Reshaping a minibinder against a Coprobacillaceae phage protein

The starting design was an 89-residue helical minibinder that lay against its target, a phage protein from Coprobacillaceae, mainly through its third helix.

Target sequence: MELTINNQVYEFKAGIGFLRDANKRIQQKIEGTDRVKDVGLQYLIAGIIDGEIEDLIDTLDLMNKGCAPRLTKKQIENYIEEVEDIDKLFDEVLGFLKNANVSKRITKDLLRRVEEARKNQ

Starting design: DLSEEDVRRLLSAARELLREARAFAARRRRRRRRRSRRDGREISRFQRRLRRLKRRAAEYFSNGAFNLREYIGFLYLFDDMEDYLYLVR

The two are predicted to dock like this:
């Protein structure tokens, strides 16, 4: 995925590095044990589905982290504040996550569960 | 805002169910008892309680009491509990 920000092209990747970095952001206790599991990727994807700006910032930051040139979080924040169609940006990121090998199963499963919950009145 | 209280109540109910299921499994192991029809009925009661909790979480999400992040937290908790009840069965 690519974005043009201030007339410069930046690359975004959803690879294994992104998977690891995203997951390590949040740990959830496995109930009844002293163990935790890394669940940050599911929560970032949930934030993208739900339109959460902070999760969009964090997702773009992590996807650019292993790419050149590198964006700062400040640059991503400024871009988001001024982007013409923020909803289209969320849709683009969600579509990218839906097709990337490391995230597509989780993304599709979450979308399915959301649809199932919304259809059950 | 009722969202935080609903989260707490549902989490407490889920934790209580898991604690009861673990106590049941421990009692069965101590008696070295093979599975019985009574044991099967008890596990079925745990599974029905879990299904009711799942429905409640889905209802809270659909009516806006839960946001998606809260709902996802419960989905993964319920998946873990379902796996446990299957292993105990």
């Amino acid at each position: 995925m690519e974005l043009t920000i201030n007339n410069q092209v930046y690359e975004f990747k959803a690879g294994i590095g992104f998977l690891r970095d995203a997951n390590k952001r949040i740990q959830q206790k496995i109930e009844g044990t002293d163990r935790v599991k890394d669940v940050g990727l599911q929560y970032l994807i949930a934030g993208i589905i739900d339109g959460e700006i902070e999760d969009l910032i964090d997702t773009l930051d992590l996807m650019n982290k292993g790419c050149a040139p590198r964006l700062t979080k400040k640059q991503i924040e400024n871009y988001i504040e001024e982007v013409e169609d923020i909803d289209k940006l969320f849709d683009e990121v969600l579509g990218f996550l839906k097709n990337a090998n490391v995230s597509k199963r989780i993304t599709k499963d979450l979308l399915r569960r959301v649809e199932e919950a919304r259809k059950n009145q | 805002d009722l969202s935080e209280e609903d989260v707490r109540r549902l989490l407490s109910a889920a934790r209580e169910l898991l604690r009861e299921a673990r106590a049941f499994a421990a009692r069965r192991r101590r008696r070295r008892r093979r599975r019985s029809r009574r044991d099967g009925r008890e596990i079925s009661r745990f599974q029905r309680r879990l299904r009711r909790l799942k429905r409640r979480a889905a209802e809270y999400f659909s009516n806006g009491a839960f946001n998606l992040r809260e709902y996802i937290g419960f989905l993964y908790l319920f998946d873990d509990m379902e796996d446990y009840l299957y292993l105990v069965r």

On that helix, L68 and I72 covered a largely nonpolar target patch formed by Y43, A46, I49, L110 and V114, while R69, D79 and D80 made salt bridges around it. The binder's second helix rested on target V114 and A117, and its first reached E31 in a target loop. All structures and binding outcomes described here were computed, not measured.

Round 1 tried L68H/R69K/Y71A/D79N, all on the third helix. L68 had touched target A46, I49, D50 and V114, and Y71 target A117, while R69 and D79 paired with target D55 and R113. Once these changes were made, the binder was predicted to grip more loosely than the starting design, which remained the current lead. No reliable pose emerged. A polar histidine may have suited the nonpolar patch poorly.

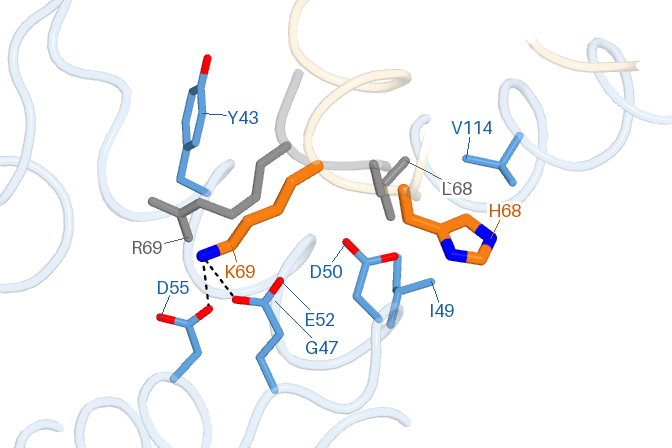
R69K and L68H near target Y43, I49, D50 and D55, with old side chains gray, new ones orange and target residues blue. The close-ups each come from a single predicted structure, whose polar contacts are dashed; the description keeps to bonds found in a majority of the models.

Round 2 tested R69H/I72L/L77A/D79M. Besides the two salt-bridging residues, it replaced I72, which lay on target Y43, A46 and L110, and L77, which met target E31. The variant was classed as reducing predicted affinity, and it could not be placed with confidence. Neither histidine nor methionine is likely to preserve a salt bridge, which may have contributed.

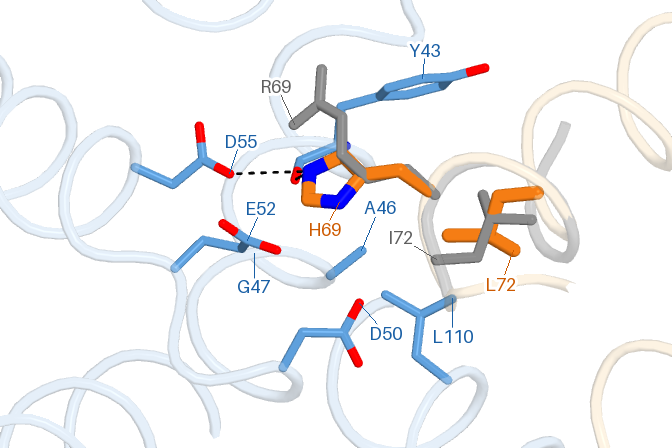
R69H and I72L with target Y43, A46, D55 and L110.

Round 3 introduced Y71E/L75D/L77R/D79E. Y71 had rested on target A117, L77 on target E31, and both L75 and D79 met target R113. The predicted effect was weaker binding. The pose was uncertain, but trading three packing side chains for charges plausibly cost more than any new ion pair repaid.

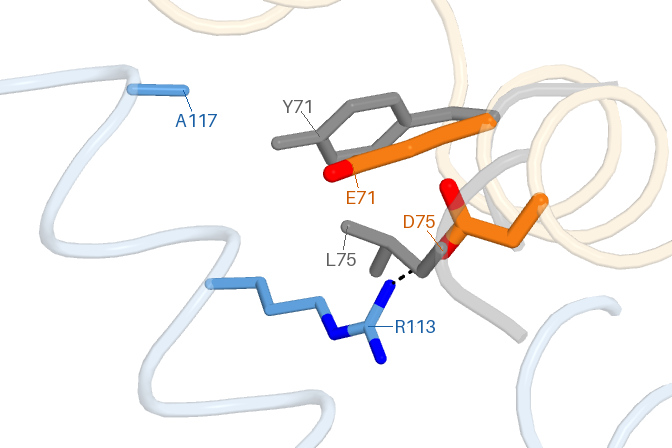
Y71E and L75D beside target R113 and A117.

Round 4 combined L18W/R22L/G73A/D79R. On the first helix, L18 touched target E31 and R22 grazed target G32. G73 made a backbone hydrogen bond to target Y43, and D79 paired with target R113. With these changes, the modelled binder appeared to hold less tightly. It had no dependable pose, though an arginine facing target R113 could have turned attraction into repulsion.

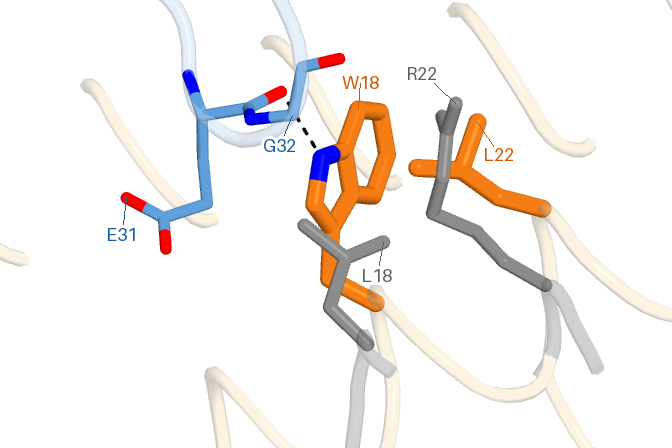
L18W and R22L near target E31 and G32.

Round 5 brought F61I/Y71L/G73Q/D79E. F61, on the second helix, had covered target V114 and A117, with Y71 also on A117; G73 and D79 met target Y43 and R113. The variant showed reduced predicted binding and no settled placement. Two smaller aliphatic side chains may have covered the target helix less fully than the rings had.

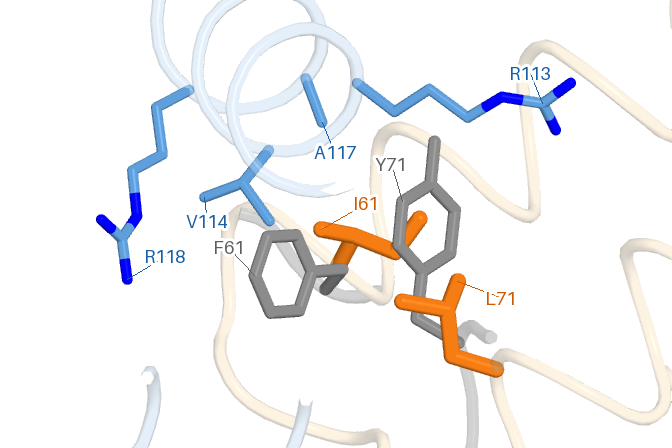
F61I and Y71L by target V114 and A117, with the variant laid onto the earlier design's pose.

Round 6 examined R15K/I72M/L75A/L77Y. R15, on the first helix, had formed a salt bridge with target E31, which L77 also touched. I72 sat on the nonpolar patch and L75 against target R113. All told, the variant was predicted to bind more weakly. Without a trustworthy pose, lost packing from the shorter alanine was only one possible cause.

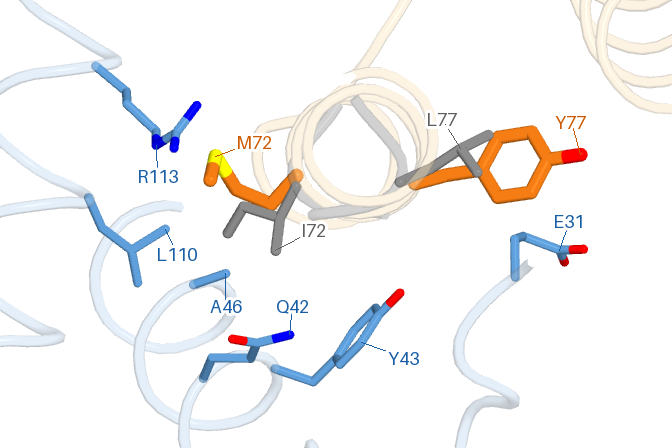
I72M and L77Y with target E31, Y43, A46 and L110.

Round 7 tried F61L/L68A/L75P/Y76F. F61 and L68 had shared target V114, L75 lay on target R113, and Y76, also on the third helix, met target Q42. Once these changes were in place, the expected grip was looser, and the binder's position was unresolved. Alanine removes most of leucine's packing surface, and proline probably disturbed the main binding helix.

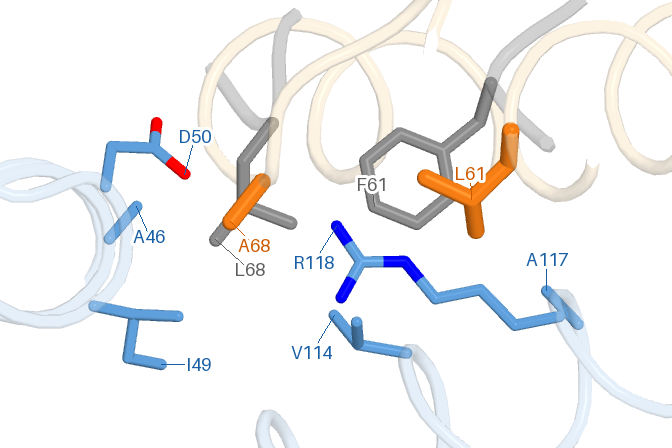
L68A and F61L near target A46, I49, V114 and A117.

Round 8 tested R15E/G73I/Y76H, whose original residues contacted target E31, Y43 and Q42, respectively. The variant was classed as roughly neutral for predicted affinity, so the current lead was kept. E15 made no lasting contact, I73 leaned on target Y43, and H76 hydrogen-bonded to target K37 and Q42 while touching V39 and Y43. Elsewhere, binder S62 gained a hydrogen bond and Y71 left target A117. Gains and losses seemed to cancel.

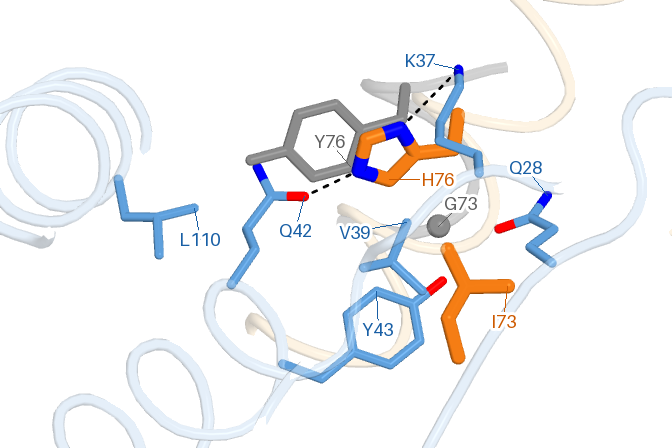
Y76H and G73I among target K37, V39, Q42 and Y43.

Round 9 introduced S62Y/R69M/I72L/Y76Q. S62, on the second helix, had only brushed target A117. R69 and I72 both met target Y43, and Y76 met target Q42. The expected effect was a weakening of binding, and no convincing pose was found. Methionine could not keep the salt bridge from position 69 to target D55, one possible cost.

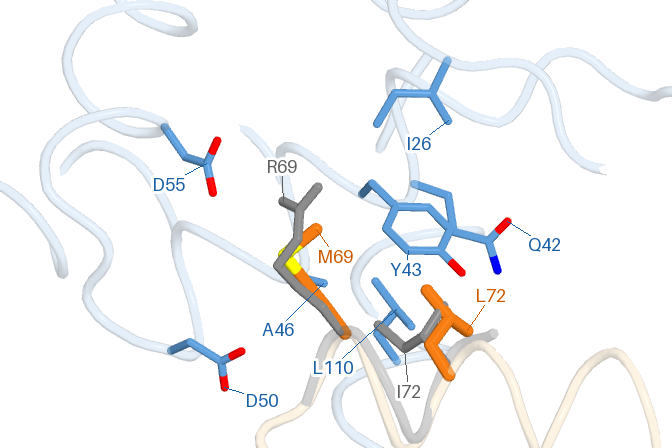
R69M and I72L with target Y43, A46, D55 and L110.

Round 10 combined R15D/R69L/L75E/D79E. R15 and R69 had paired with target E31 and D55, while L75 and D79 met target R113. With these changes, the binder appeared less tightly bound in the prediction. Its placement was unclear, but losing two positive charges and adding two negative ones may have suited the target's acidic residues badly.

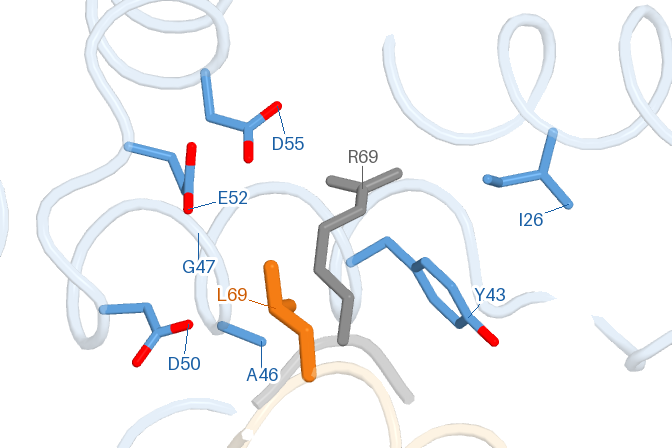
R69L near target Y43, D50, E52 and D55.

Round 11 brought A58V/G73L/D79Y/D80A. A58, on the second helix, had touched target A117, and G73 target Y43; D79 and D80 paired with target R113 and K37. The variant showed diminished computed binding, with no reliable pose. Removing both acids may have mattered, whereas bulk at position 73 had been tolerated in round 8.

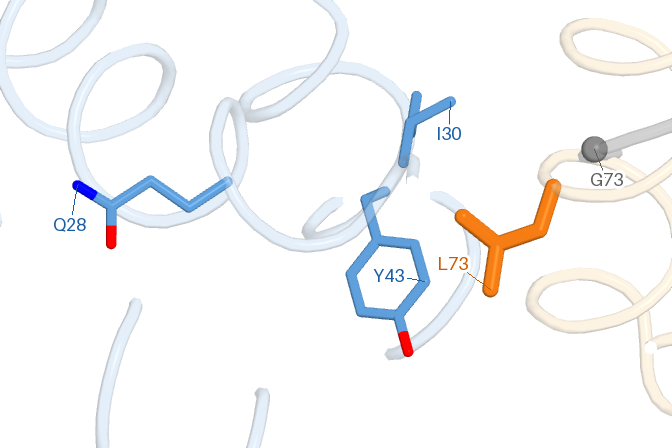
G73L beside target Q28, I30 and Y43.

Round 12 examined F61M/S62M/R69M/L75I. F61 and S62 had faced target A117, R69 target Y43 and D55, and L75 target R113. Overall, the variant was expected to bind more weakly. No firm pose was available to explain this, although both an aromatic ring and a salt-bridging charge had been removed.

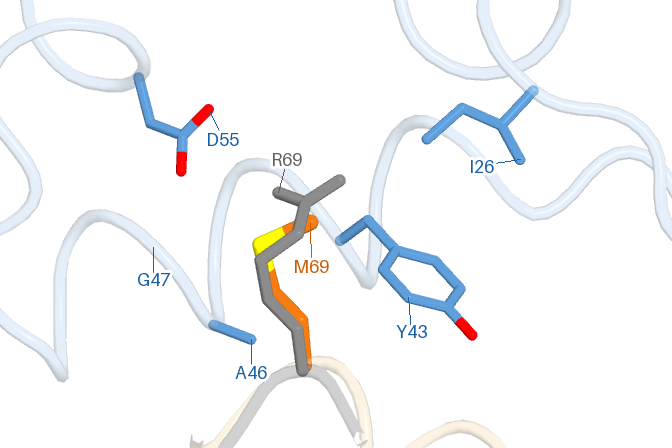
R69M near target Y43 and D55.

Round 13 tried R15A/L68D/L77A. R15 and L77 had both contacted target E31, and L68 occupied the nonpolar patch. Once these changes were made, the predicted grip loosened and the pose became uncertain. Aspartate at position 68 would have put a charge against nonpolar side chains and near target D50, probably a poor match on both counts.

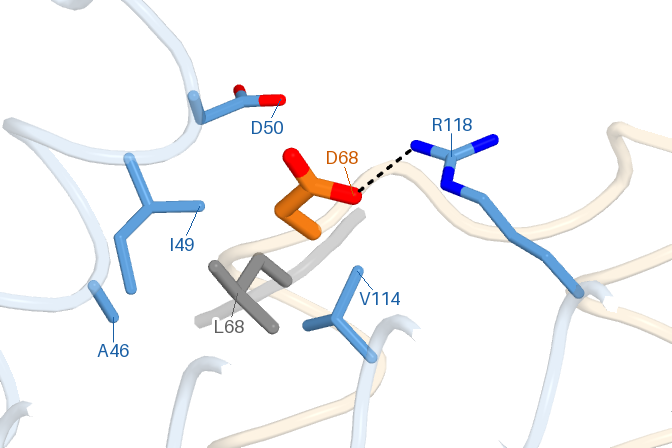
L68D among target A46, I49, D50 and V114.

Round 14 tested R15E/G73A/Y76F, again replacing the residues that met target E31, Y43 and Q42. The variant was classed as strongly enhancing predicted affinity and became the current lead. The pose shifted, and F76 now lay across target Q42, Y43, A46 and L110, while E15 and A73 made no steady contact. Binder R69 exchanged target D55 for D50 and E52, and F61 reached target R118. Losing the hydroxyl may have let the ring settle into the nonpolar patch, and alanine may have steadied the helix. Neither was tested alone, however, and each had appeared in a variant with weaker predicted binding.

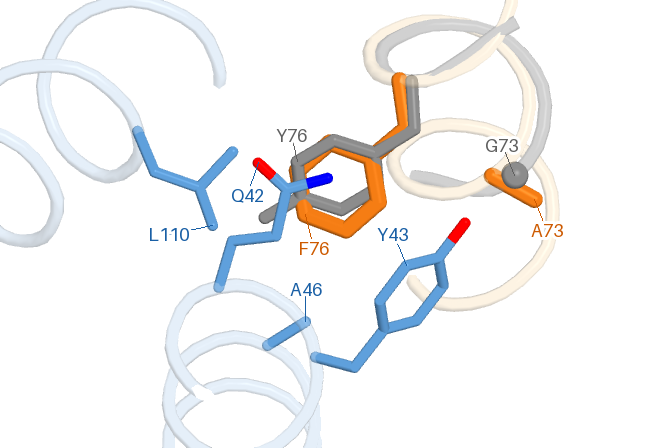
Y76F and G73A with target Q42, Y43, A46 and L110, with the old binder laid onto the new pose.

Round 15 added S36T/I72L/D79E/Y84L to this lead. S36, in a loop, had no regular contact. I72 touched target A46, L110 and V114, D79 paired with target R113, and Y84, on the third helix, covered target E31 and G32. The computed effect was much weaker binding. In a shifted pose, L72 kept target L110 but traded A46 and V114 for Q42 and Y43. E79 switched to target K37, L84 kept only target E31, and T36 stayed clear. Even conservative changes could apparently unsettle the fit.

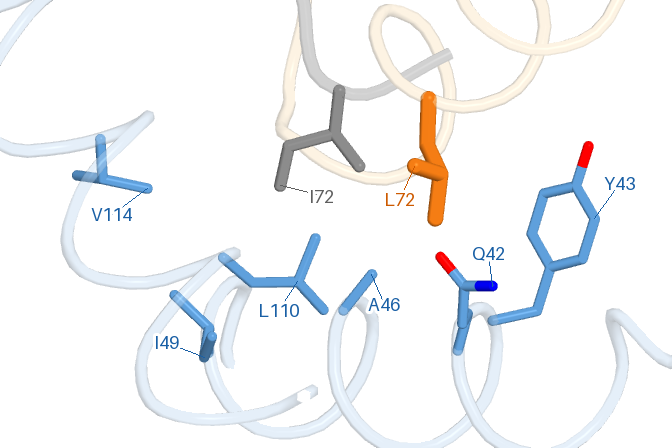
I72L among target Q42, Y43, A46, L110 and V114.

Round 16 introduced R69E/L75N/F76N. R69 had paired with target D50 and E52, L75 lay on target R113, and F76 covered the nonpolar patch. With these changes, the modelled binder appeared to hold far less tightly than the current lead. No credible pose emerged. Glutamate facing two target acids was a plausible cause, though two nonpolar side chains were also lost.

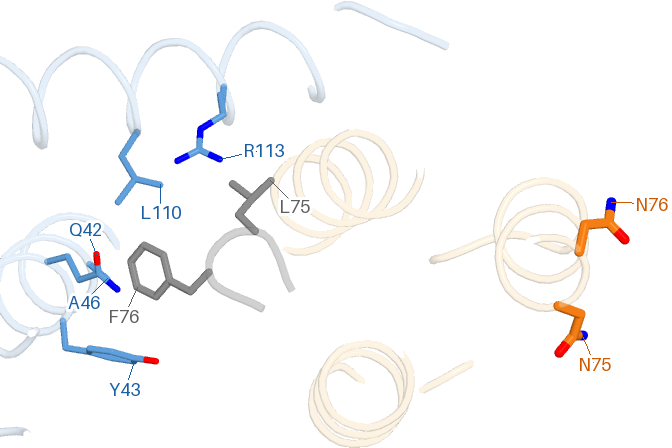
F76N and L75N near target Q42, Y43, L110 and R113, with the variant laid onto the earlier design's pose.

Round 17 combined R19E/A58L/I72L/D79E. R19, on the first helix, had no steady contact, and A58 skimmed target A117. I72 sat on target A46, L110 and V114, and D79 paired with target R113. The variant showed greatly reduced predicted binding. The pose moved: E19 stayed clear, L58 touched target A117, L72 kept only target L110, and E79 again turned to target K37. The resemblance to round 15 pointed to I72L, D79E or both.

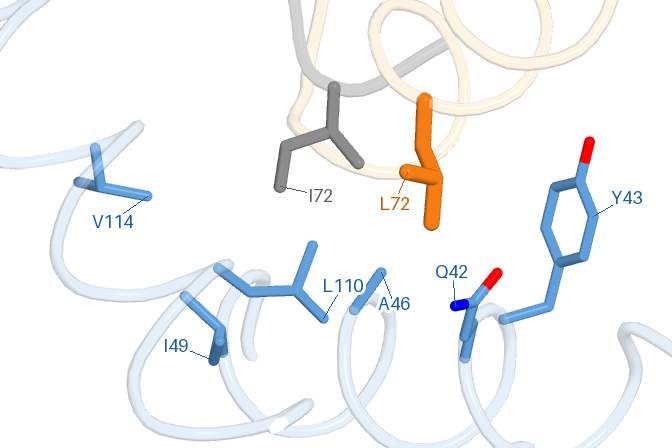
I72L with target A46, L110 and V114.

Round 18 examined R30A/N63S/F76N/D80N. R30 and N63, on the first and second helices, had no regular contacts. F76 covered target Q42, Y43, A46 and L110, and D80 paired with target K37. All told, the variant was predicted to bind more strongly, and it became the current lead. In a shifted pose, N76 hydrogen-bonded to target Q28, Q42 and Y43, and N80 to the backbone of target K29 and E31. S63 grazed target Q121, A30 stayed clear, and binder R22 and R29 engaged target E31 and G32. An amide can both donate and accept hydrogen bonds, which probably suited this polar edge. F76N had also featured in round 16, so its value seemed to depend on the accompanying changes.

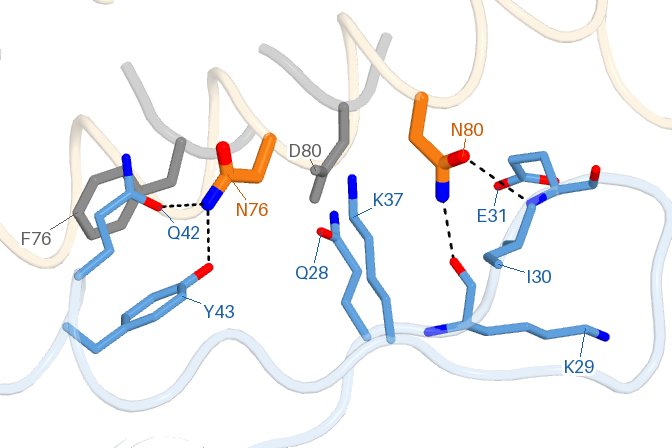
F76N and D80N with target Q28, K29, E31, Q42 and Y43.

The round 18 design was the best overall, with a confidently modelled interface and far stronger predicted binding than the start. It carried R15E/R30A/N63S/G73A/Y76N/D80N.

Final design: DLSEEDVRRLLSAAEELLREARAFAARRRARRRRRSRRDGREISRFQRRLRRLKRRAAEYFSSGAFNLREYIAFLNLFDNMEDYLYLVR

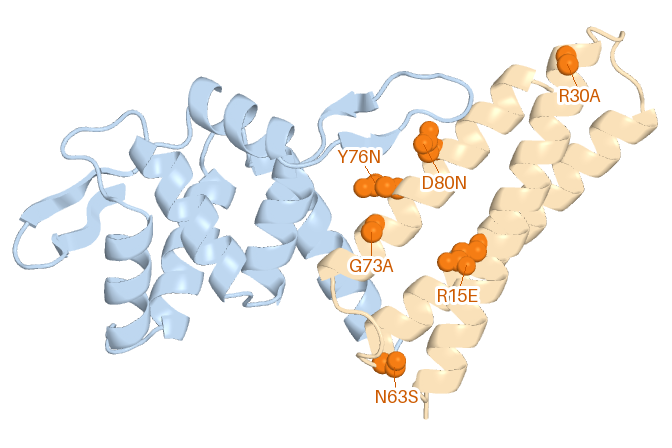
The whole final complex, with the target pale blue, the binder pale orange and side chains that differ from the start as orange spheres.

For this target, the predictions favored a nonpolar center with a hydrogen-bonding edge, although no change was tested alone. Binder F61, L68 and I72 supplied the center, with an aromatic ring on target V114 and A117 and branched side chains over target A46, I49 and L110. Arginine at position 69 served the acidic cluster of target D50, E52 and D55, and a small alanine at 73 fitted beside target Y43. Position 76 accepted either phenylalanine for packing or, alongside N80, asparagine for hydrogen bonds, with N80 reaching the target backbone at K29 and E31. Binder R22, M81 and Y84 also gathered around target E31, and S62 bonded to the backbone of target A117.

The predictions argued against small or polar residues at binder position 68, loss of the arginine at 69, proline within the third helix, and the I72L/D79E pair. Every variant that altered F61, L75 or D79 also had weaker predicted binding, always in company with other changes.